# Fitting a minibinder to a DNA-3-methyladenine glycosylase

A leucine on a loop of DNA-3-methyladenine glycosylase from *Microbacterium* marked the place where a strand, a loop and a helix of an 81-residue minibinder met their target. The binder's first strand paired with a target strand, while its second helix covered a neighbouring, largely nonpolar surface. Every structure and binding outcome here came from computation, and none from measurement.

Target sequence: MTGLVPATREALGGLPVEVAPLLLGAELRATVDGDTVAVRITEVEAYHGRGTGPVPDPGSHARMGYTRRNATMWGEAGHLYVYLSHGIHSCVNVVCGPEGSAGGVLLRAGEVVEGTDAAFRRRVAARTPRDLARGPGRLGDALGLRHARHDGIDAVTGEARDGAVARLLLREEPV

Starting binder, the first running best: MSFVIRFDEEDPRIVLSLDDDDDDDDDDERELFRELRELLRDYREYYDELADGGDREAIRKLFRKYIKKLIEIVRRFRRRR

The predicted pose of the binder on its target:
């Protein structure tokens, strides 16, 4: 784990604009059905407010208030809010801020740094390693994280959810 | 009020998206949006200048500097609430 440390609730408990830069260069490591894929995060979006941001985004999901479908957004920082974009792509968000604030950071793009073969099996349209996780749906698909199975997975503790474990590792020296 | 900020480390950019069609915005929210727009316009101007020169170190320093400035603006707004 060169230059990476496990994420803490404290580090992820700040405002979305504070947390998002911490995620640049961080790794999200997921083991799903025995296959481990790790992605180094290169592009993120911080969502502030209840609201009216581009669809699909955590802000637009929160503007309707609390629902069963978006319950994860309202919970503890460090859980992953995984939702379907346009019915087919799993978008992965890191919940941040105080519980109940519905703050989040969308993981938009990354580079696969471990588990390239597994990532290619999941990303059938990818032609090169560069294509594996560069896009929010691509990133979620490469990691094997699915809304129906893994929404709410705890990336701080690594507690298993429906056959998957996820861990968020931050840089010792943030960007 | 809502806004979205995108950070891209590889082509270091900071992009702001605002919802400006809300008639109920108060004076504090309008001031926040004005400050954010001005900050990021300045960032783009300096970025473009440095990108022409190809100085990656200076671009990375600019990126970090403007992230800090952006955080402080948002913190100031949140403290007023």
């Amino acid at each position: 784990m060169t230059g990476l440390v496990p994420a803490t609730r404290e580090a992820l408990g700040g405002l979305p604009v504070e947390v998002a830069p911490l995620l640049l260069g961080a790794e999200l490591r997921a083991t799903v059905d025995g296959d481990t894929v790790a992605v180094r995060i290169t592009e993120v979006e911080a969502y502030h407010g209840r609201g009216t941001g581009p669809v699909p985004d955590p802000g637009s999901h929160a503007r309707m208030g609390y629902t069963r479908r978006n319950a994860t957004m309202w919970g503890e920082a460090g859980h992953l809010y995984v939702y379907l974009s346009h019915g087919i792509h799993s978008c992965v968000n890191v919940v941040c801020g105080p519980e109940g604030s519905a703050g989040g950071v969308l993981l938009r793009a990354g580079e696969v740094v471990e588990g390239t073969d597994a990532a290619f099996r999941r990303r059938v349209a990818a032609r090169t390693p560069r294509d594996l996780a560069r896009g929010p749906g691509r990133l979620g698909d490469a990691l094997g994280l699915r809304h129906a199975r893994h929404d709410g997975i705890d990336a701080v503790t690594g507690e298993a959810r429906d056959g998957a474990v996820a861990r968020l590792l931050l840089r010792e020296e943030p960007v | 009020m809502s806004f979205v900020i995108r950070f891209d480390e590889e082509d270091p950019r900071i992009v702001l998206s605002l919802d400006d069609d809300d008639d109920d915005d108060d004076d504090d929210e309008r001031e926040l949006f004005r400050e954010l727009r001005e900050l990021l316009r300045d960032y783009r101007e300096y970025y473009d200048e440095l990108a022409d020169g190809g100085d990656r170190e200076a671009i990375r320093k600019l990126f970090r500097k403007y992230i800090k400035k952006l955080i402080e603006i948002v913190r100031r707004f949140r403290r007023r609430r």

## The paired strand and its neighbours

With Phe3Tyr and Glu9Val, predicted binding worsened greatly. Binder Phe3 had rested against target His48, while binder Glu9 had formed salt bridges with target Arg40 and Arg171. The candidate could not be placed reliably on the target, so its contacts offered no explanation.

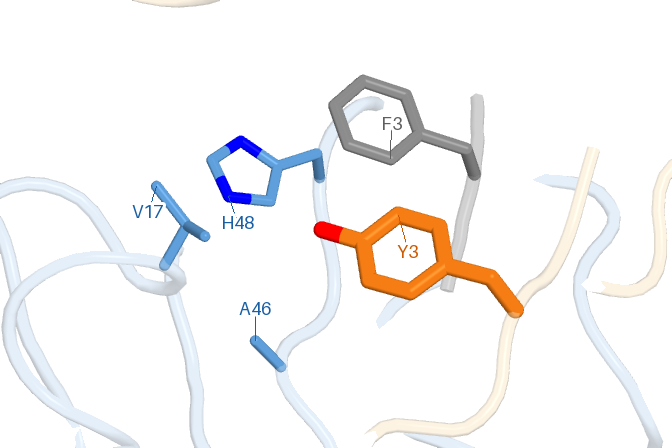
Phe3Tyr is overlaid on the earlier pose near target Val17, Ala46 and His48, with the old side chain gray, the new one orange and target residues blue. Each close-up shows one of several predicted models, with close polar atoms joined by dashes; some don't hold up in repeat predictions, and the text doesn't count them.

The Ser2Lys and Phe63His candidate was predicted to bind far less tightly than the running best. Binder Ser2 had touched target Gly49, and binder Phe63 had covered target Leu24 and Val175. A polar histidine may have suited that greasy pair poorly, but no dependable pose emerged.

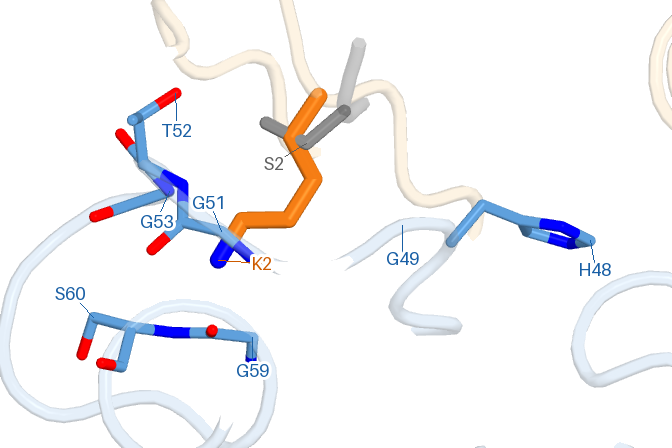
Ser2Lys is overlaid on the earlier pose near target His48, Gly49 and Thr52.

Following Phe7Tyr and Glu9Gly, the modelled complex was less stable. Binder Phe7 had nestled among target Ala20, Pro21, Leu24 and Val44, with a backbone hydrogen bond to Val44. In a different pose, Tyr7 met target Leu24 and Val175 and bonded to the Thr42 backbone, while binder Gly9 made no lasting contact. The added hydroxyl may have fitted the original nonpolar pocket badly.

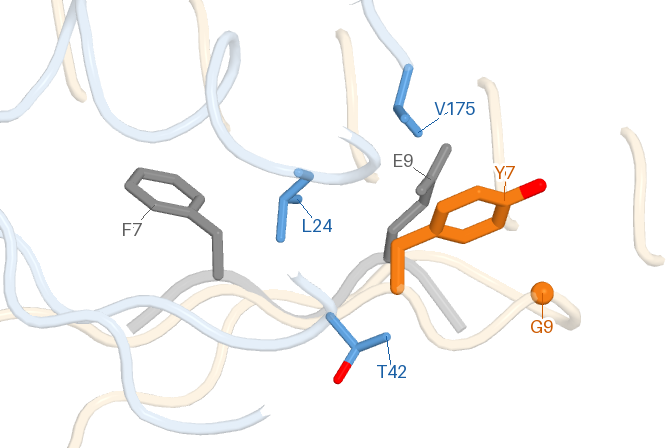
Phe7Tyr and Glu9Gly appear near target Leu24, Thr42 and Val175, with the old binder overlaid on the new pose.

Phe3Tyr with Phe7His probably made a much worse binder, according to the prediction. No reliable pose replaced the old contacts with target His48 and the pocket around Val44. Histidine, smaller and more polar than phenylalanine, plausibly filled that pocket poorly.

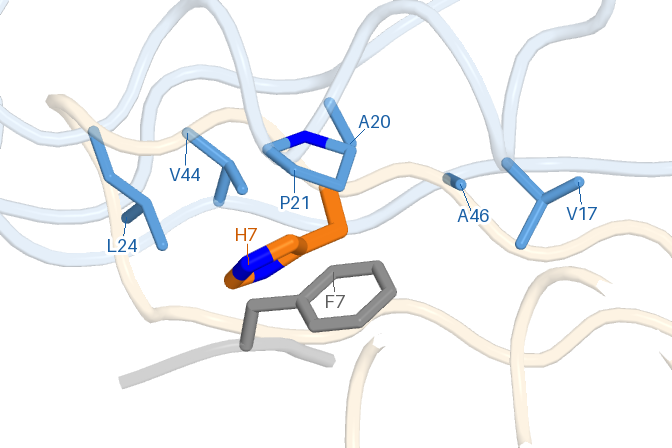
Phe7His is overlaid on the earlier pose among target Ala20, Pro21, Leu24 and Val44.

For Phe3Leu and Phe7Leu, computed binding was greatly weakened relative to the running best, and the placement was uncertain. Leucine preserved nonpolar character, which suggested that ring shape or size mattered against target His48, in the pocket, or both.

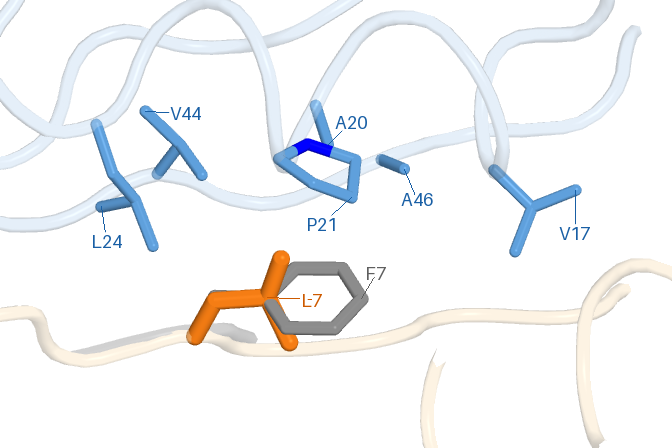
Phe7Leu appears among target Ala20, Pro21, Leu24 and Val44.

## The charged contacts

Judged against the running best, the Glu9Gln and Ile71Lys candidate's predicted hold was far looser. Glutamine removed the charge that had paired with target Arg40 and Arg171, while lysine added one where binder Ile71 had covered target Val17 and Glu18. Lost nonpolar cover was a possible cause, though no trustworthy pose confirmed it.

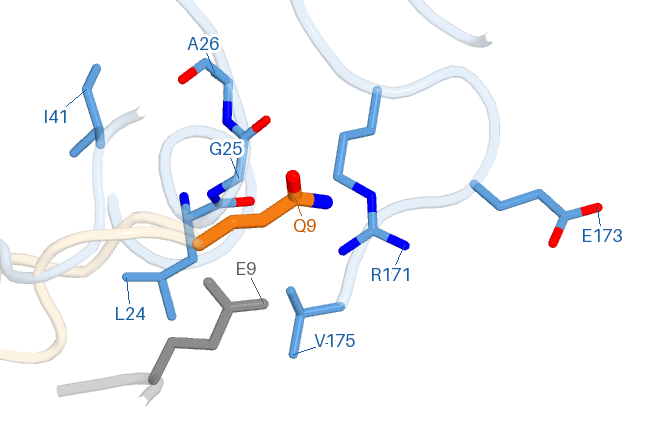
Glu9Gln is overlaid on the earlier pose near target Leu24, Arg171 and Val175.

With Arg6Glu and Phe63Leu, predicted binding worsened sharply, leaving no convincing pose. Binder Arg6 had formed a salt bridge with target Glu45, beside Glu43 and Arg108. Those two acids might have repelled a glutamate, and the smaller leucine might have covered target Leu24 less fully.

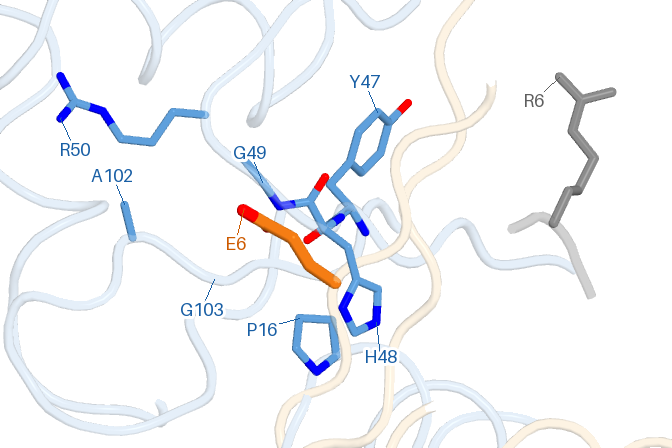
Arg6Glu is overlaid on the earlier pose, with target Tyr47, His48 and Arg50 drawn.

The Leu70Met and Arg75Asp candidate was expected to bind far less tightly than the running best. Binder Leu70 had touched target Val17, and binder Arg75 had paired with target Glu18. Aspartate could have turned that attraction into repulsion, although the new pose was too uncertain to tell.

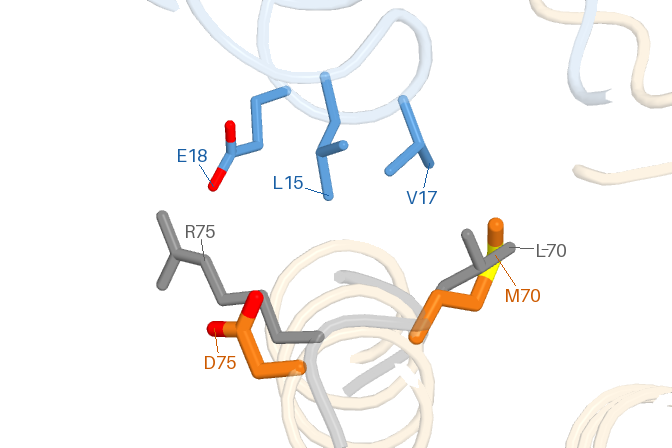
Arg75Asp and Leu70Met are overlaid on the earlier pose near target Leu15, Val17 and Glu18.

Following Phe7Leu and Glu9Lys, the computed complex was far less stable and had no well-defined arrangement. The substitutions removed the ring from the pocket and reversed the charge facing target Arg40 and Arg171. Either could have contributed, and the starting binder remained the running best.

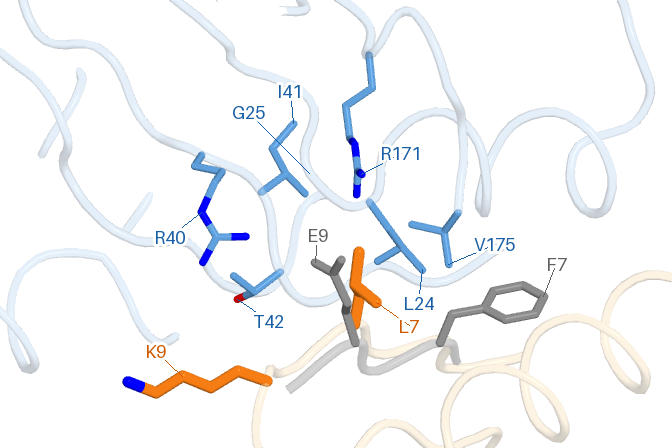
Phe7Leu and Glu9Lys are overlaid on the earlier pose near target Leu24, Arg40 and Arg171.

## The strand surface and the second helix

Phe3Tyr with Val4Thr probably made a better binder, by prediction. Binder Tyr3 kept the packing and backbone bond with target His48. Binder Thr4, similar in shape to valine, still lay against target Glu45 and Tyr47 but added a hydrogen bond to Glu45, a plausible source of the gain. Meanwhile, binder Arg6 switched its salt bridge from target Glu45 to Glu43, and binder Asp19 lost its hydrogen bond to target Thr52. Both substitutions were carried forward, their separate effects unknown.

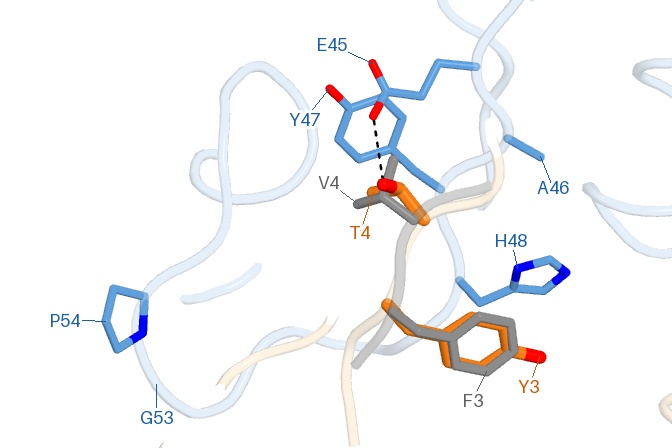
Phe3Tyr and Val4Thr appear beside target Glu45, Tyr47 and His48.

For Ser17Arg and Arg78Tyr, computed binding improved relative to the running best, and both were kept. Binder Ser17 had made no lasting contact, whereas Arg17 grazed target Glu45. Binder Tyr78 lay against target Leu15, as arginine had. An aromatic ring may have suited that leucine better, but the contacts changed too little to establish a cause.

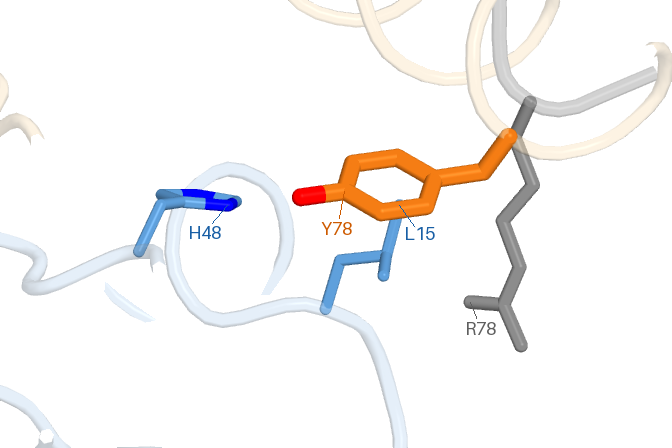
Arg78Tyr appears with target Leu15 and His48.

Judged against this new running best, the Arg75Met and Arg81Gln candidate's modelled hold was far looser. Binder Met75 touched target Leu15 and Glu18 but could not keep the Glu18 salt bridge, while binder position 81 had no lasting contact in either form. The pose shifted, and the losses included the backbone bond from binder Tyr3 to target His48 and the contact of binder Ile5 with target Val17. The salt bridge may therefore have helped position the whole binder.

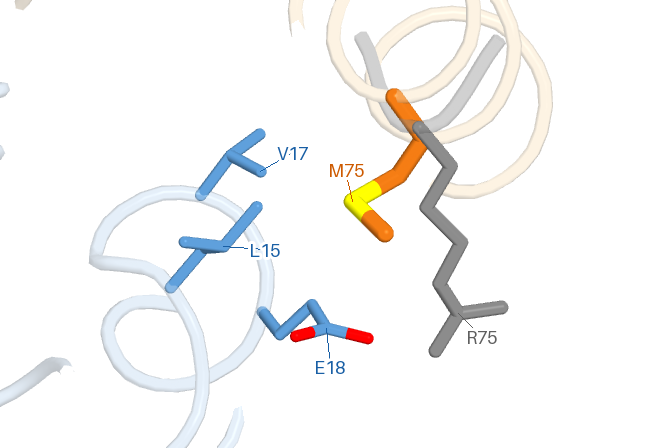
Arg75Met appears beside target Leu15, Val17 and Glu18.

With Arg17Gln and Phe63Lys, predicted binding worsened greatly. Binder Gln17 still brushed target Glu45, but Lys63 abandoned the phenylalanine's contacts with target Leu24 and Val175. Binder Phe7 and Glu9 also lost touch with Leu24, suggesting that the charge had disrupted a shared nonpolar cluster.

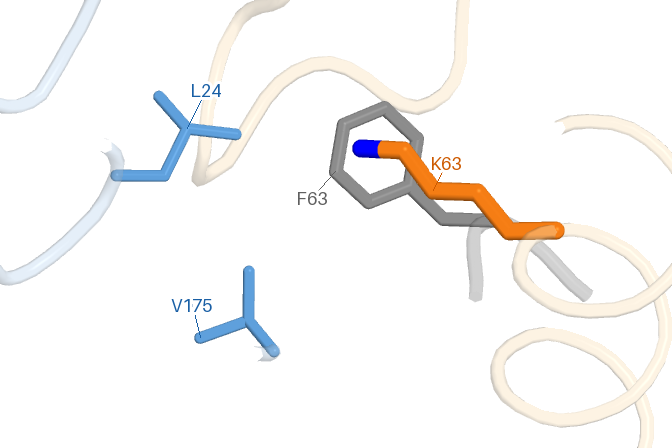
Phe63Lys appears with target Leu24 and Val175.

## The loops and the two strands

Following Glu9Val and Asp19Leu, the modelled complex was more stable, and both substitutions joined the running best. Binder Val9 gave up the salt bridge to target Arg171 but kept the backbone bond to Thr42 and fitted against Leu24, Thr42 and Val175. Binder Asp19 had only skimmed target Arg63, whereas Leu19 rested on target Tyr47. The new packing apparently outweighed the losses, which included the contact of binder Phe63 with target Val175. Tyr3 and Val9 had fared badly together in the first candidate, so their effect seemed to depend on the surrounding sequence.

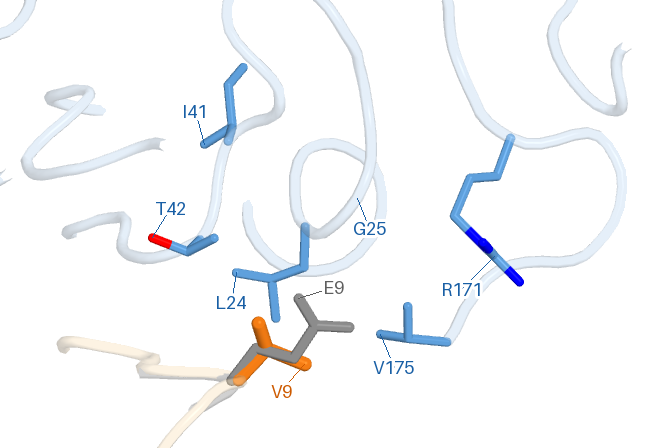
Glu9Val appears among target Leu24, Thr42, Arg171 and Val175.

Met1Leu with Arg64Glu probably made a worse binder, as modelled. Binder Met1 had formed a backbone hydrogen bond with target Arg50, but Leu1 only grazed that residue, His48 and Gly49. Binder Glu64 retained the contact with target Val175, while binder Asp20 lost its salt bridge to target Arg63. The lost polar bonds may have explained the decline.

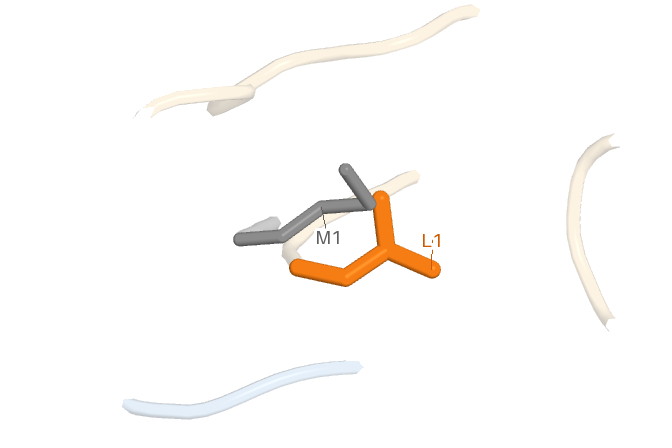
Met1Leu appears with no target residue close enough to be drawn.

For Ile5Pro and Leu19Lys, computed binding was greatly weakened relative to the running best, with no credible pose. Binder Ile5 had touched target Val17 and bonded to the Ala46 backbone. Proline lacks an amide hydrogen and probably disturbed this strand pairing, while lysine replaced the nonpolar partner of target Tyr47.

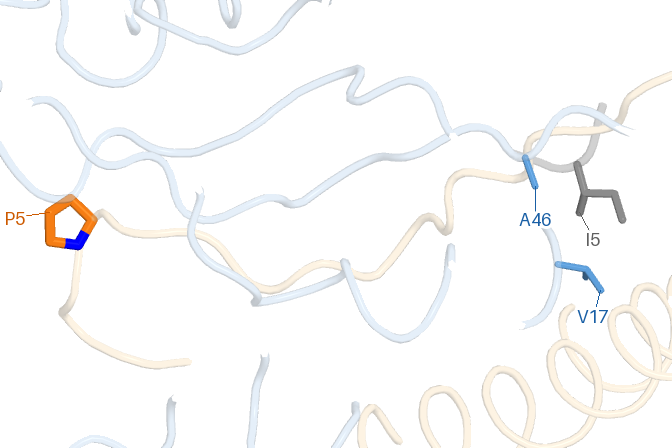
Ile5Pro is overlaid on the earlier pose near target Val17 and Ala46.

Judged against the running best, the Ile5Ala and Arg17Leu candidate's predicted hold was far looser, and its placement was again unresolved. Alanine could still form backbone bonds but offered target Val17 much less surface. Leucine also removed a positive charge near target Glu45, so neither substitution could be blamed alone.

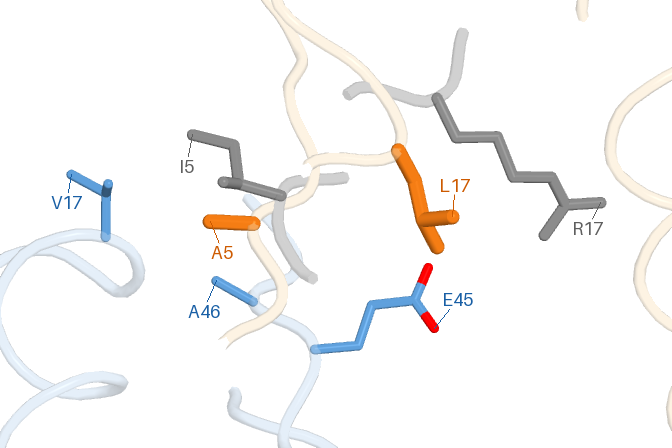
Ile5Ala and Arg17Leu appear with target Val17, Glu45 and Ala46.

## The whole interface

The best design overall carried Phe3Tyr, Val4Thr, Glu9Val, Ser17Arg, Asp19Leu and Arg78Tyr. It was predicted to bind far better than the starting binder, through a confidently modelled interface.

Final binder: MSYTIRFDVEDPRIVLRLLDDDDDDDDDERELFRELRELLRDYREYYDELADGGDREAIRKLFRKYIKKLIEIVRRFYRRR

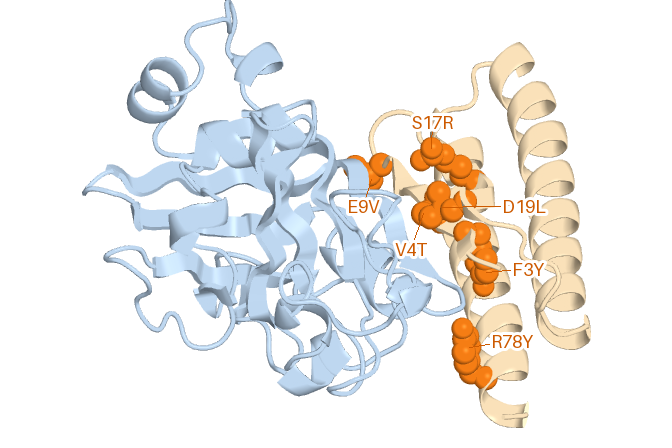
The final complex shows the target in pale blue and the binder in pale orange, with side chains that differ from the start as orange spheres.

The predictions favored a binder strand whose positions 3, 5, 7 and 9 made backbone bonds to target His48, Ala46, Val44 and Thr42. Nonpolar binder side chains accompanied this pairing: Ile5 and Ile71 on target Val17, and Phe7 and Phe63 around target Leu24. Binder Arg6 and Arg75 complemented target Glu45 and Glu18.

The predicted gains came in pairs: an aromatic Tyr3 with a hydrogen-bonding Thr4, a positive Arg17 with an aromatic Tyr78, and nonpolar Val9 with Leu19. The predictions disfavored candidates with proline or alanine at binder position 5, replacements for Phe7 or Phe63, lysine at 71, or loss of the positive charge at 6 or 75, although each was tested only alongside a second substitution.